Designing a nanobody against a Devosia GH36 C-terminal domain

The target is a GH36 C-terminal domain-containing protein from Devosia sp., possibly just one domain of the full protein. Every structure and outcome here is computed, and none rests on a binding measurement.

Target sequence: DLAQWSEAECSAATQHIARYKSLRHVITRGDLYRLAPPTHGSISGFIYVAKDKSEAVLFIHRGFRERVTDNESLLIDGLDPTSVYIVEGHDTAMSGRAWARIGYQPALKNLEGAMLHVRRQ

Starting binder, a 115-residue nanobody: QVQLQESGGGLVQPGGSLRLSCAASGSVSSINIMGWYRQPPGKQREWVATINSSGRTDYADSVKGRFAISRDNAKNTVYLQMNDLKPEDTAVYYCNAMQYGRSSWGQGTQVTVSS

Folding the sequences together gives this model.
């Protein structure tokens, strides 16, 4: 199977594996929080939060929806409510309390998923 | 594409009040989360307050009880009422809007709290 991959595809896979390895300590040793149960056409996820709350790894997935809406938010639990965190891919930061009360609006298409690093600032 | 324009900044004495406004225009239909950030002189931009489309709010501890964020969804405008202003609140204040996981920023409005 890998013998059919282009050089660009092999490089992308290597980068994904390296990224996972850099974050797996949080996944294997952190506390797990389930963020939303799967529902038809909704976003669900879970987050592994480091014991010291310095970082987390957020997994999100968008289920299928026949009618796509873009106002769905996922409330992020498990973070230190008084610390400020940034979610990978965003240049905004909010307290852990704000992430839990206001939430995160991912840019996912139907059946897409993402693994996002969350860092305390 | 979303454009944000802040207004309402200025010079005020300690203990005074200001109200900032941020009007959003352009592709505004999907904006759910709006907020205010500030950059004090010589420091990095820091979070102040956030509000979502359902009216839920939260605030940085340094401003809680003194600042209030509100929003008029019909006008796509967010406000920051700043009361009991202190010299430490001196900063350029920026409006932020999150759309599809991407942020748009305004140009900023200067707030100076000085005797």

The site combines a helical stretch of the target, bearing R97, A98, R101 and I102, with loops that include N71 to S73, H90 to S95 and Q105 to A107. Numbering is sequential along each chain rather than by an antibody scheme. Each round mutates the parent, the best design so far, and all mutated residues are the binder's.

Round 1. The mutations are N32→S/N52→K/R56→Y. In CDR1, N32 hydrogen-bonds to target S73. In CDR2, N52 rests against target I102, and R56 hydrogen-bonds to the backbone of target R101. The modeled complex suggests that the trio loosens binding relative to the parent. No reliable placement emerges, so the new contacts are unknown. A lysine beside target I102 and R101 may be unwelcome, but any of the three could be responsible.

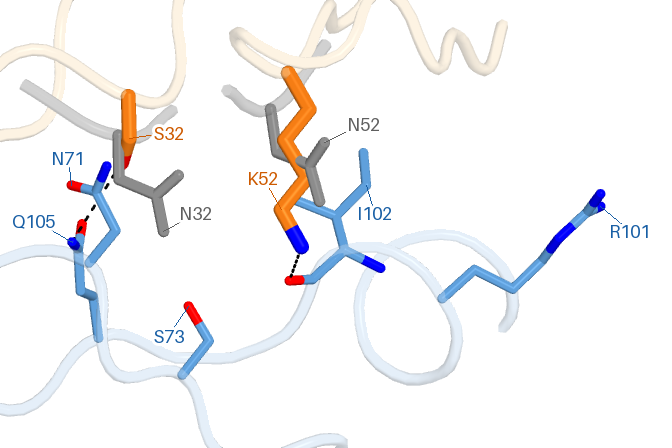
N32→S/N52→K near target S73, R101 and I102, with old side chains in gray, new ones in orange and target residues in blue. Only one of the repeated predictions is pictured each time, with dashes for its possible hydrogen bonds; a bond that most other predictions lack is treated as absent in the text.

Round 2. Consider I33→F/T50→I/S103→D. I33 in CDR1 lies against target I102, T50 in CDR2 against target M94 and I102, and S103 in CDR3 hydrogen-bonds to target D91. Predicted affinity falls far below the parent's, and the binder's position is uncertain. Aspartate facing aspartate could repel, and the two larger side chains could crowd target I102.

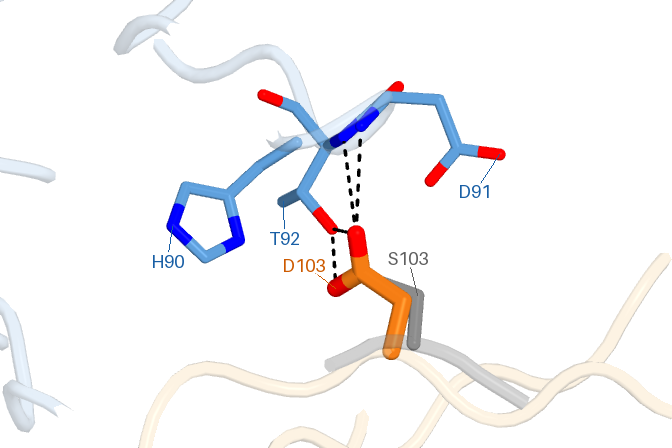
S103→D beside target H90, D91 and T92.

Round 3. N52→P/Q99→M changes one residue touching target I102 and another, in CDR3, with no consistent target contact. This form is predicted to perform much worse than the parent. The model settles on no clear arrangement, leaving no contacts to explain the loss.

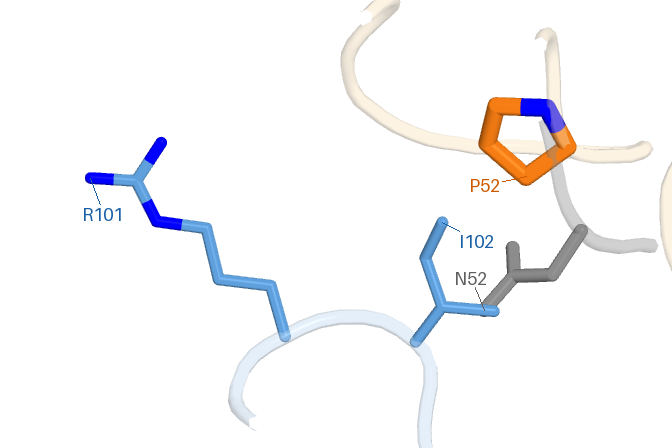
N52→P near target R101 and I102.

Round 4. T50→Y/R56→D replaces the threonine against target M94 and I102 and the arginine bonded to the backbone of target R101. The variant's computed affinity is far lower than the parent's. Its placement is unresolved. Tyrosine may not fit where threonine sat, and aspartate cannot donate arginine's side-chain hydrogen bond.

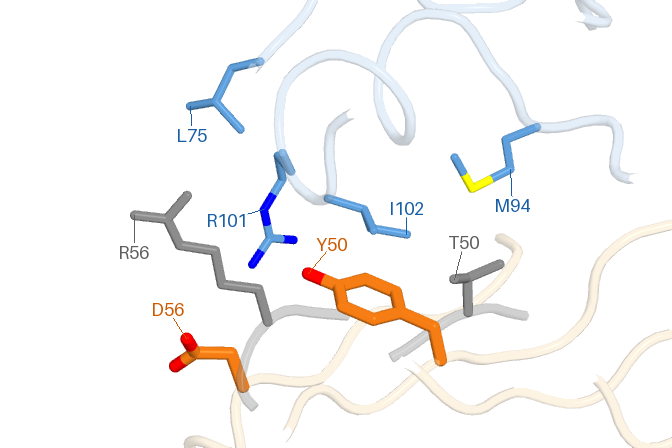
T50→Y/R56→D among target M94, R101 and I102.

Round 5. In S30→R/T50→D, S30 of CDR1 only grazes target D70 and Q105, while T50 contacts target M94 and I102. The pair is predicted to disfavor binding strongly. No dependable complex results. Burying a charge against two hydrophobic side chains is usually costly, which makes D50 a plausible but unproven cause.

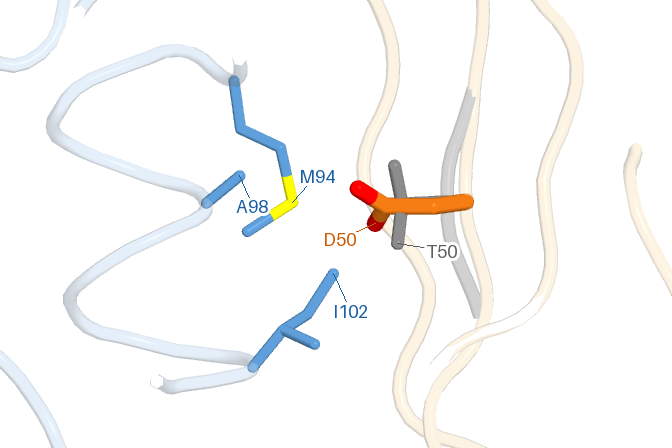
T50→D laid onto the parent's pose, with target M94, A98 and I102.

Round 6. T50→I/T57→E alters the same threonine and CDR2's T57, whose backbone hydrogen-bonds to target R101. Modeling suggests looser binding than the parent's, again without a trustworthy placement. Hydrophobic, aromatic and acidic replacements at position 50 have all accompanied losses. The spot may need something small and uncharged, though it has never been changed alone.

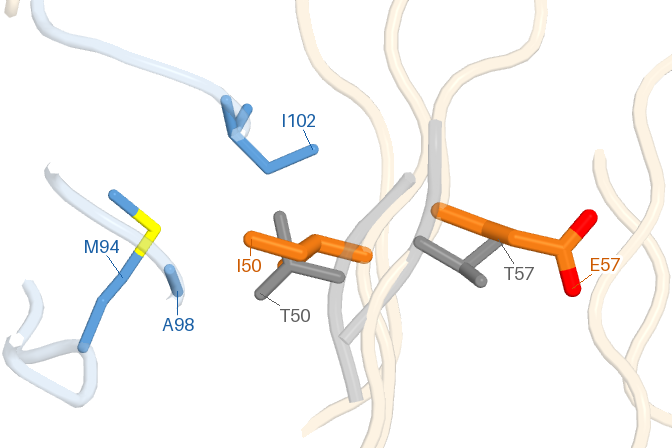
T50→I/T57→E near target M94, A98 and I102.

Round 7. Consider I33→L/N52→V, at two positions that both touch target I102. Expected affinity drops sharply relative to the parent, and the model cannot place the binder with confidence. Both new side chains are hydrophobic, like the target's isoleucine, so shape may matter more here than simply matching chemistry.

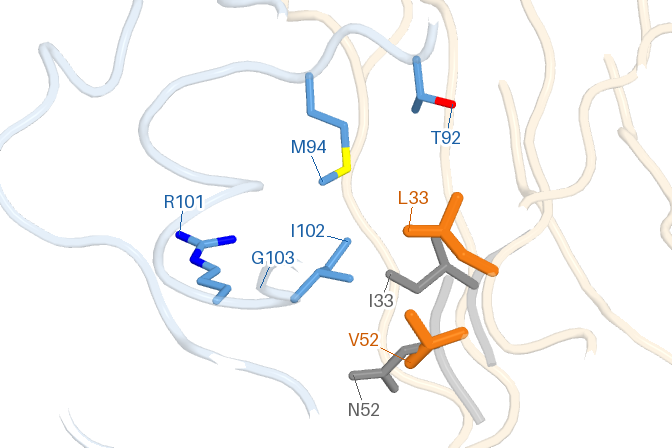
I33→L/N52→V around target M94, R101 and I102.

Round 8. Next comes D58→E/R102→S. D58 in CDR2 forms a salt bridge with target R97, lies against target R97 and A98, and hydrogen-bonds to target S95 and the A98 backbone. The binder's R102, in CDR3, merely brushes target H90. This form is predicted to perform far better than the parent, and it becomes the new parent. E58 gives up those hydrogen bonds, moves the salt bridge to target R101 and lies along target R97, A98, R101 and I102. The binder's R56 gains contact with target I102, while S102 makes no lasting contact. Glutamate's extra methylene probably lets it cover more of the helix, although removing the arginine may also contribute.

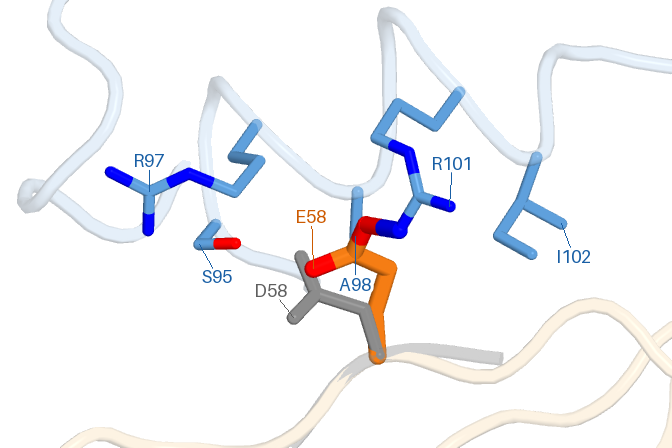
D58→E alongside target S95, R97, A98, R101 and I102.

Round 9. The mutations are N32→K/N52→P/Q99→M. In the new parent, N32 hydrogen-bonds to target S73 and rests on target Q105, N52 touches target I102, and Q99 grazes target Q105. The variant's modeled affinity is lower than the parent's. K32 keeps target Q105 and bonds to target N71 instead, P52 still meets target I102, and M99 has no stable contact. The binder's Y100 picks up target R62 and P106, but R56 stops packing against target R101 and I102, as does E58 against target R101. That looser grip on the helix may explain the loss.

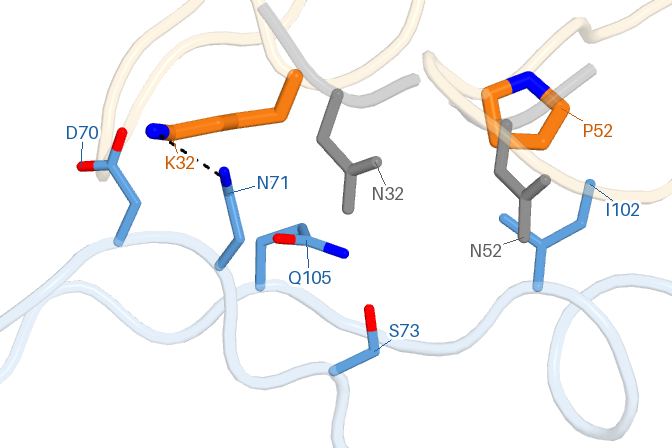
N32→K/N52→P with target N71, S73, I102 and Q105.

Round 10. M98→L/Y100→N changes CDR3, where M98 lightly touches target H90, T92 and Q105, and Y100 lies against target D70 and A107. The predicted influence on binding is about neutral, so the parent stays. L98 settles against target H90 and Q105. The backbones of the binder's N100 and S30 bond to target N71, and that of G101 to target Q105. These gains may simply offset the lost aromatic packing.

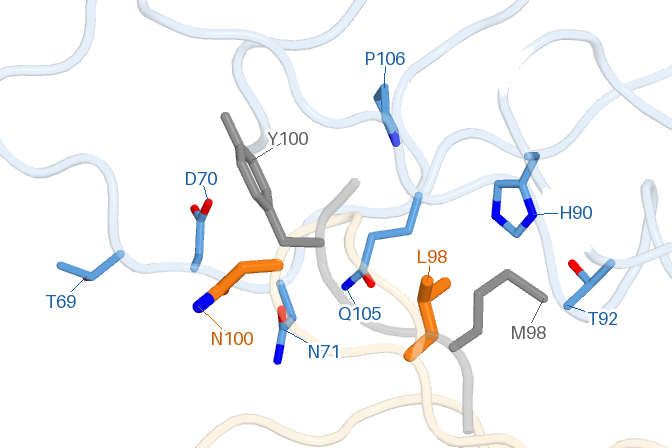
M98→L/Y100→N near target D70, N71, H90 and Q105.

Round 11. N52→P/T57→P puts prolines at a contact with target I102 and at the backbone hydrogen bond to target R101. The modeled complex suggests essentially unchanged binding, and the parent is kept. P52 retains target I102, but P57 loses steady contact. The binder also sheds N32's bond to target S73 and R56's packing on target R101 and I102. The contacts do not explain the tie, and they caution against blaming round 9 on R56's packing alone.

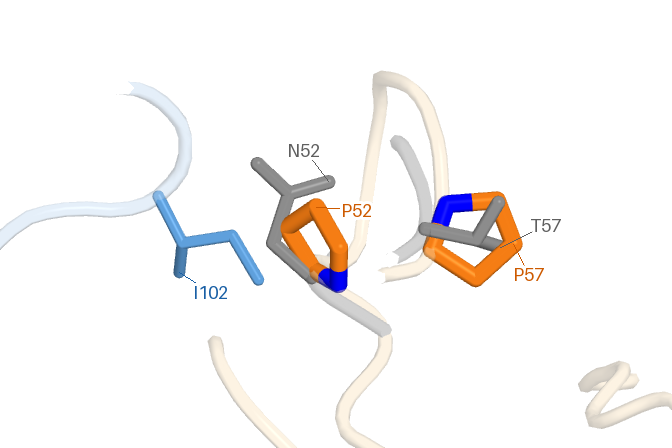
N52→P/T57→P near target I102.

Round 12. Consider N52→F/Y100→F. N52 adjoins target I102, and Y100 lies against target D70 and A107. Computed affinity is greatly lowered relative to the parent, with no convincing placement. A phenyl ring may be too large at position 52, though the lost tyrosine hydroxyl could also matter.

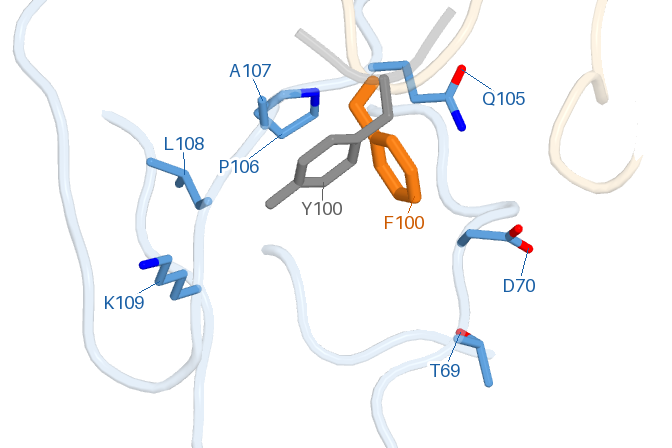
Y100→F near target D70, Q105, P106 and A107.

Round 13. T57→I/M98→F replaces the residue whose backbone bonds to target R101 and the methionine skimming target H90, T92 and Q105. This form is predicted to perform on a par with the parent, which stays. I57 loses the bond and only brushes target I102. F98 lies against target H90, Y104 and Q105, and the binder's S30 meets target D70. Positions 57 and 98 both seem tolerant, unless gains and losses cancel.

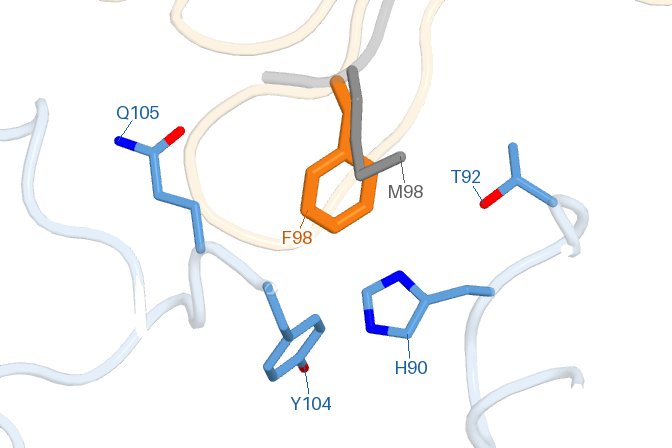
M98→F beside target H90, T92, Y104 and Q105.

Round 14. In N32→K/I33→A/Q99→M, N32 contacts target S73 and Q105, I33 rests on target I102, and Q99 grazes target Q105. The variant's predicted affinity is higher than the parent's, and it becomes the new parent. K32 keeps only target Q105, A33 scarcely reaches target I102, and M99 brushes target H90 and Q105. The binder's M98 now meets target M94, while Y100 leaves target D70 and A107 to lie against target N71 and bond to its backbone. Round 9 shares two of these mutations, so the difference lies in gaining A33, keeping N52, or both. A smaller residue 33 may let CDR3 settle differently.

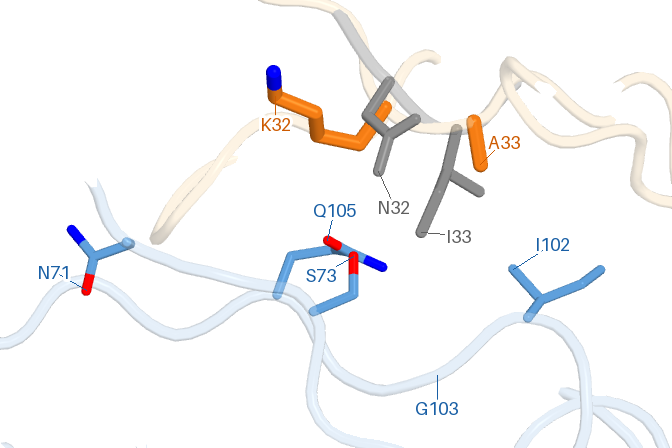
N32→K/I33→A near target N71, S73, I102 and Q105.

Round 15. The mutations are N52→L/E58→Y/S102→R. N52 touches target I102, E58 lies along the helix and pairs with target R101, and S102 grazes target H90. Together they are predicted to disfavor binding heavily, and the complex is poorly defined. Tyrosine cannot form the salt bridge, but the restored arginine or the leucine could share the blame.

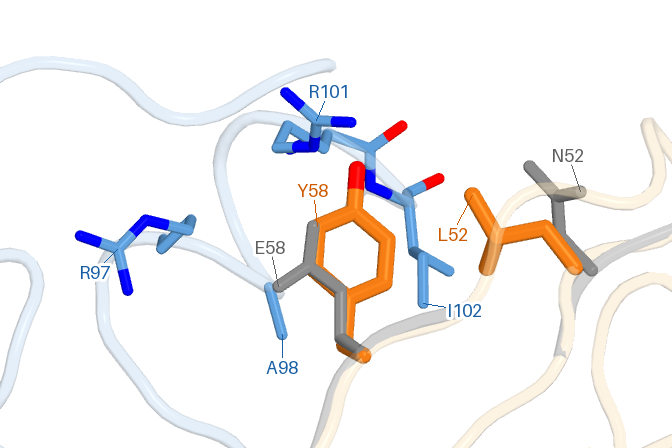
N52→L/E58→Y laid onto the parent's pose, with target R97, A98, R101 and I102.

Round 16. A33→M/E58→N changes the alanine just reaching target I102 and the glutamate paired with target R101. Modeling suggests much looser binding than the parent's, with no reliable placement. Asparagine is shorter than glutamate and uncharged, while methionine may bring back unwanted bulk.

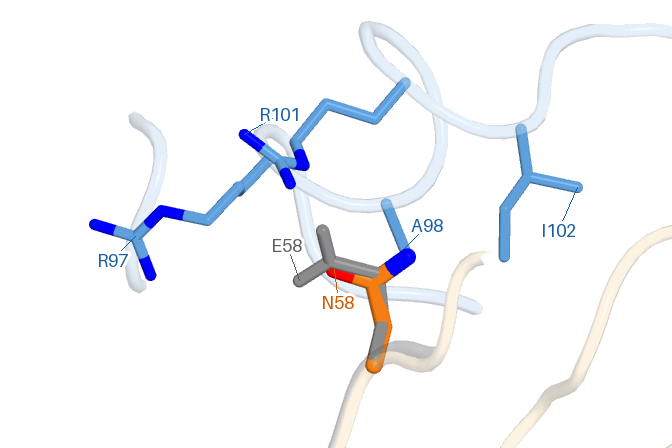
E58→N laid onto the parent's pose, with target R97, A98, R101 and I102.

Round 17. Consider Y100→F/G101→S/S102→G in CDR3. Y100 bonds to the backbone of target N71 and lies against target N71, E72, Q105 and P106. G101 shares a backbone hydrogen bond with target Q105, and S102 skims target H90. Predicted affinity is lowered relative to the parent. F100 packs only against target Q105 and A107, S101 grazes target A107, and G102 brushes target G89 and H90. Both hydrogen bonds disappear, which probably accounts for the decline.

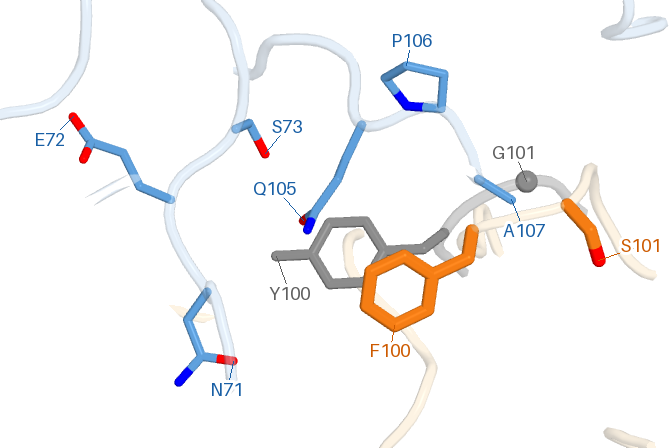
Y100→F/G101→S near target N71, E72, Q105, P106 and A107.

Round 18. K32→I/E58→N replaces the lysine resting on target Q105 and the glutamate bridging to target R101. This form is predicted to perform far worse than the parent, and its position on the target is uncertain. Every variant lacking an acid at position 58 has fared badly, which points to the lost charge, although each carries other mutations too.

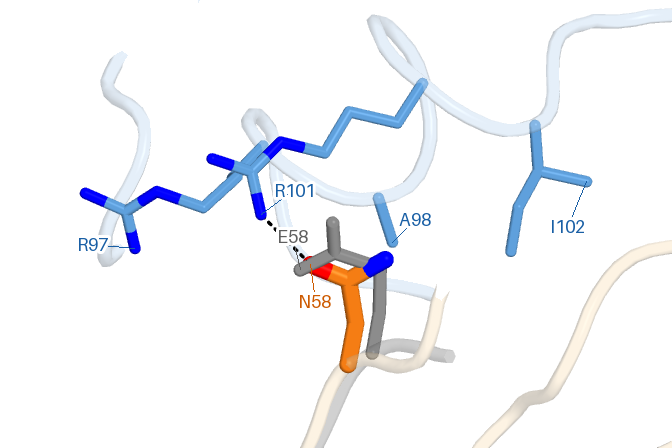
E58→N beside target R97, A98, R101 and I102.

The best design overall comes from round 14 and carries N32→K/I33→A/D58→E/Q99→M/R102→S. It is predicted to bind far better than the starting nanobody, with moderate confidence in the modeled interface.

Final sequence: QVQLQESGGGLVQPGGSLRLSCAASGSVSSIKAMGWYRQPPGKQREWVATINSSGRTEYADSVKGRFAISRDNAKNTVYLQMNDLKPEDTAVYYCNAMMYGSSSWGQGTQVTVSS

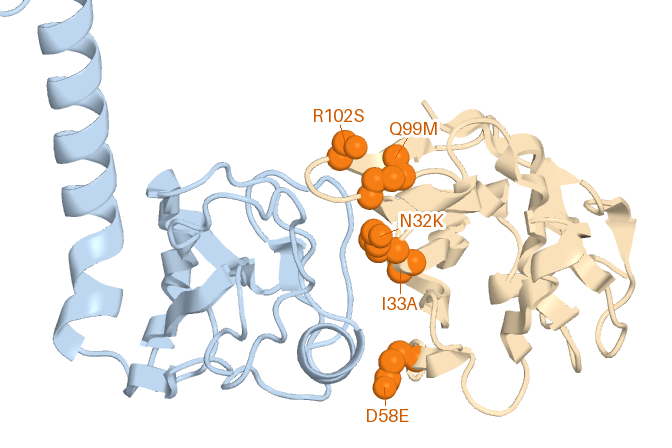
The whole final complex, with the target in pale blue, the binder in pale orange and the side chains that differ from the start as orange spheres.

On the target's helix, the predictions favor an acidic residue at binder position 58, preferably a glutamate that reaches target R101 and lies along target R97, A98 and I102. Around target M94 and I102 they favor compact, uncharged binder side chains: threonine at 50, asparagine at 52 and alanine at 33.

On the loops, the favored design uses the binder's Y100 to bond with target N71, its G101 backbone and K32 to meet target Q105, and its S103 and W105 to donate hydrogen bonds to target D91. The binder's framework aromatics Y37 and W47 cover target T92 to S95, though neither they nor W105 are ever varied. Binder positions 57 and 98 appear more forgiving.

The predictions argue against bulk or charge at binder positions 50 and 52, large residues at 33, phenylalanine at 100, an acid facing target D91, and removal of the acid at 58. Because the mutations always come in groups, each of these preferences remains an inference.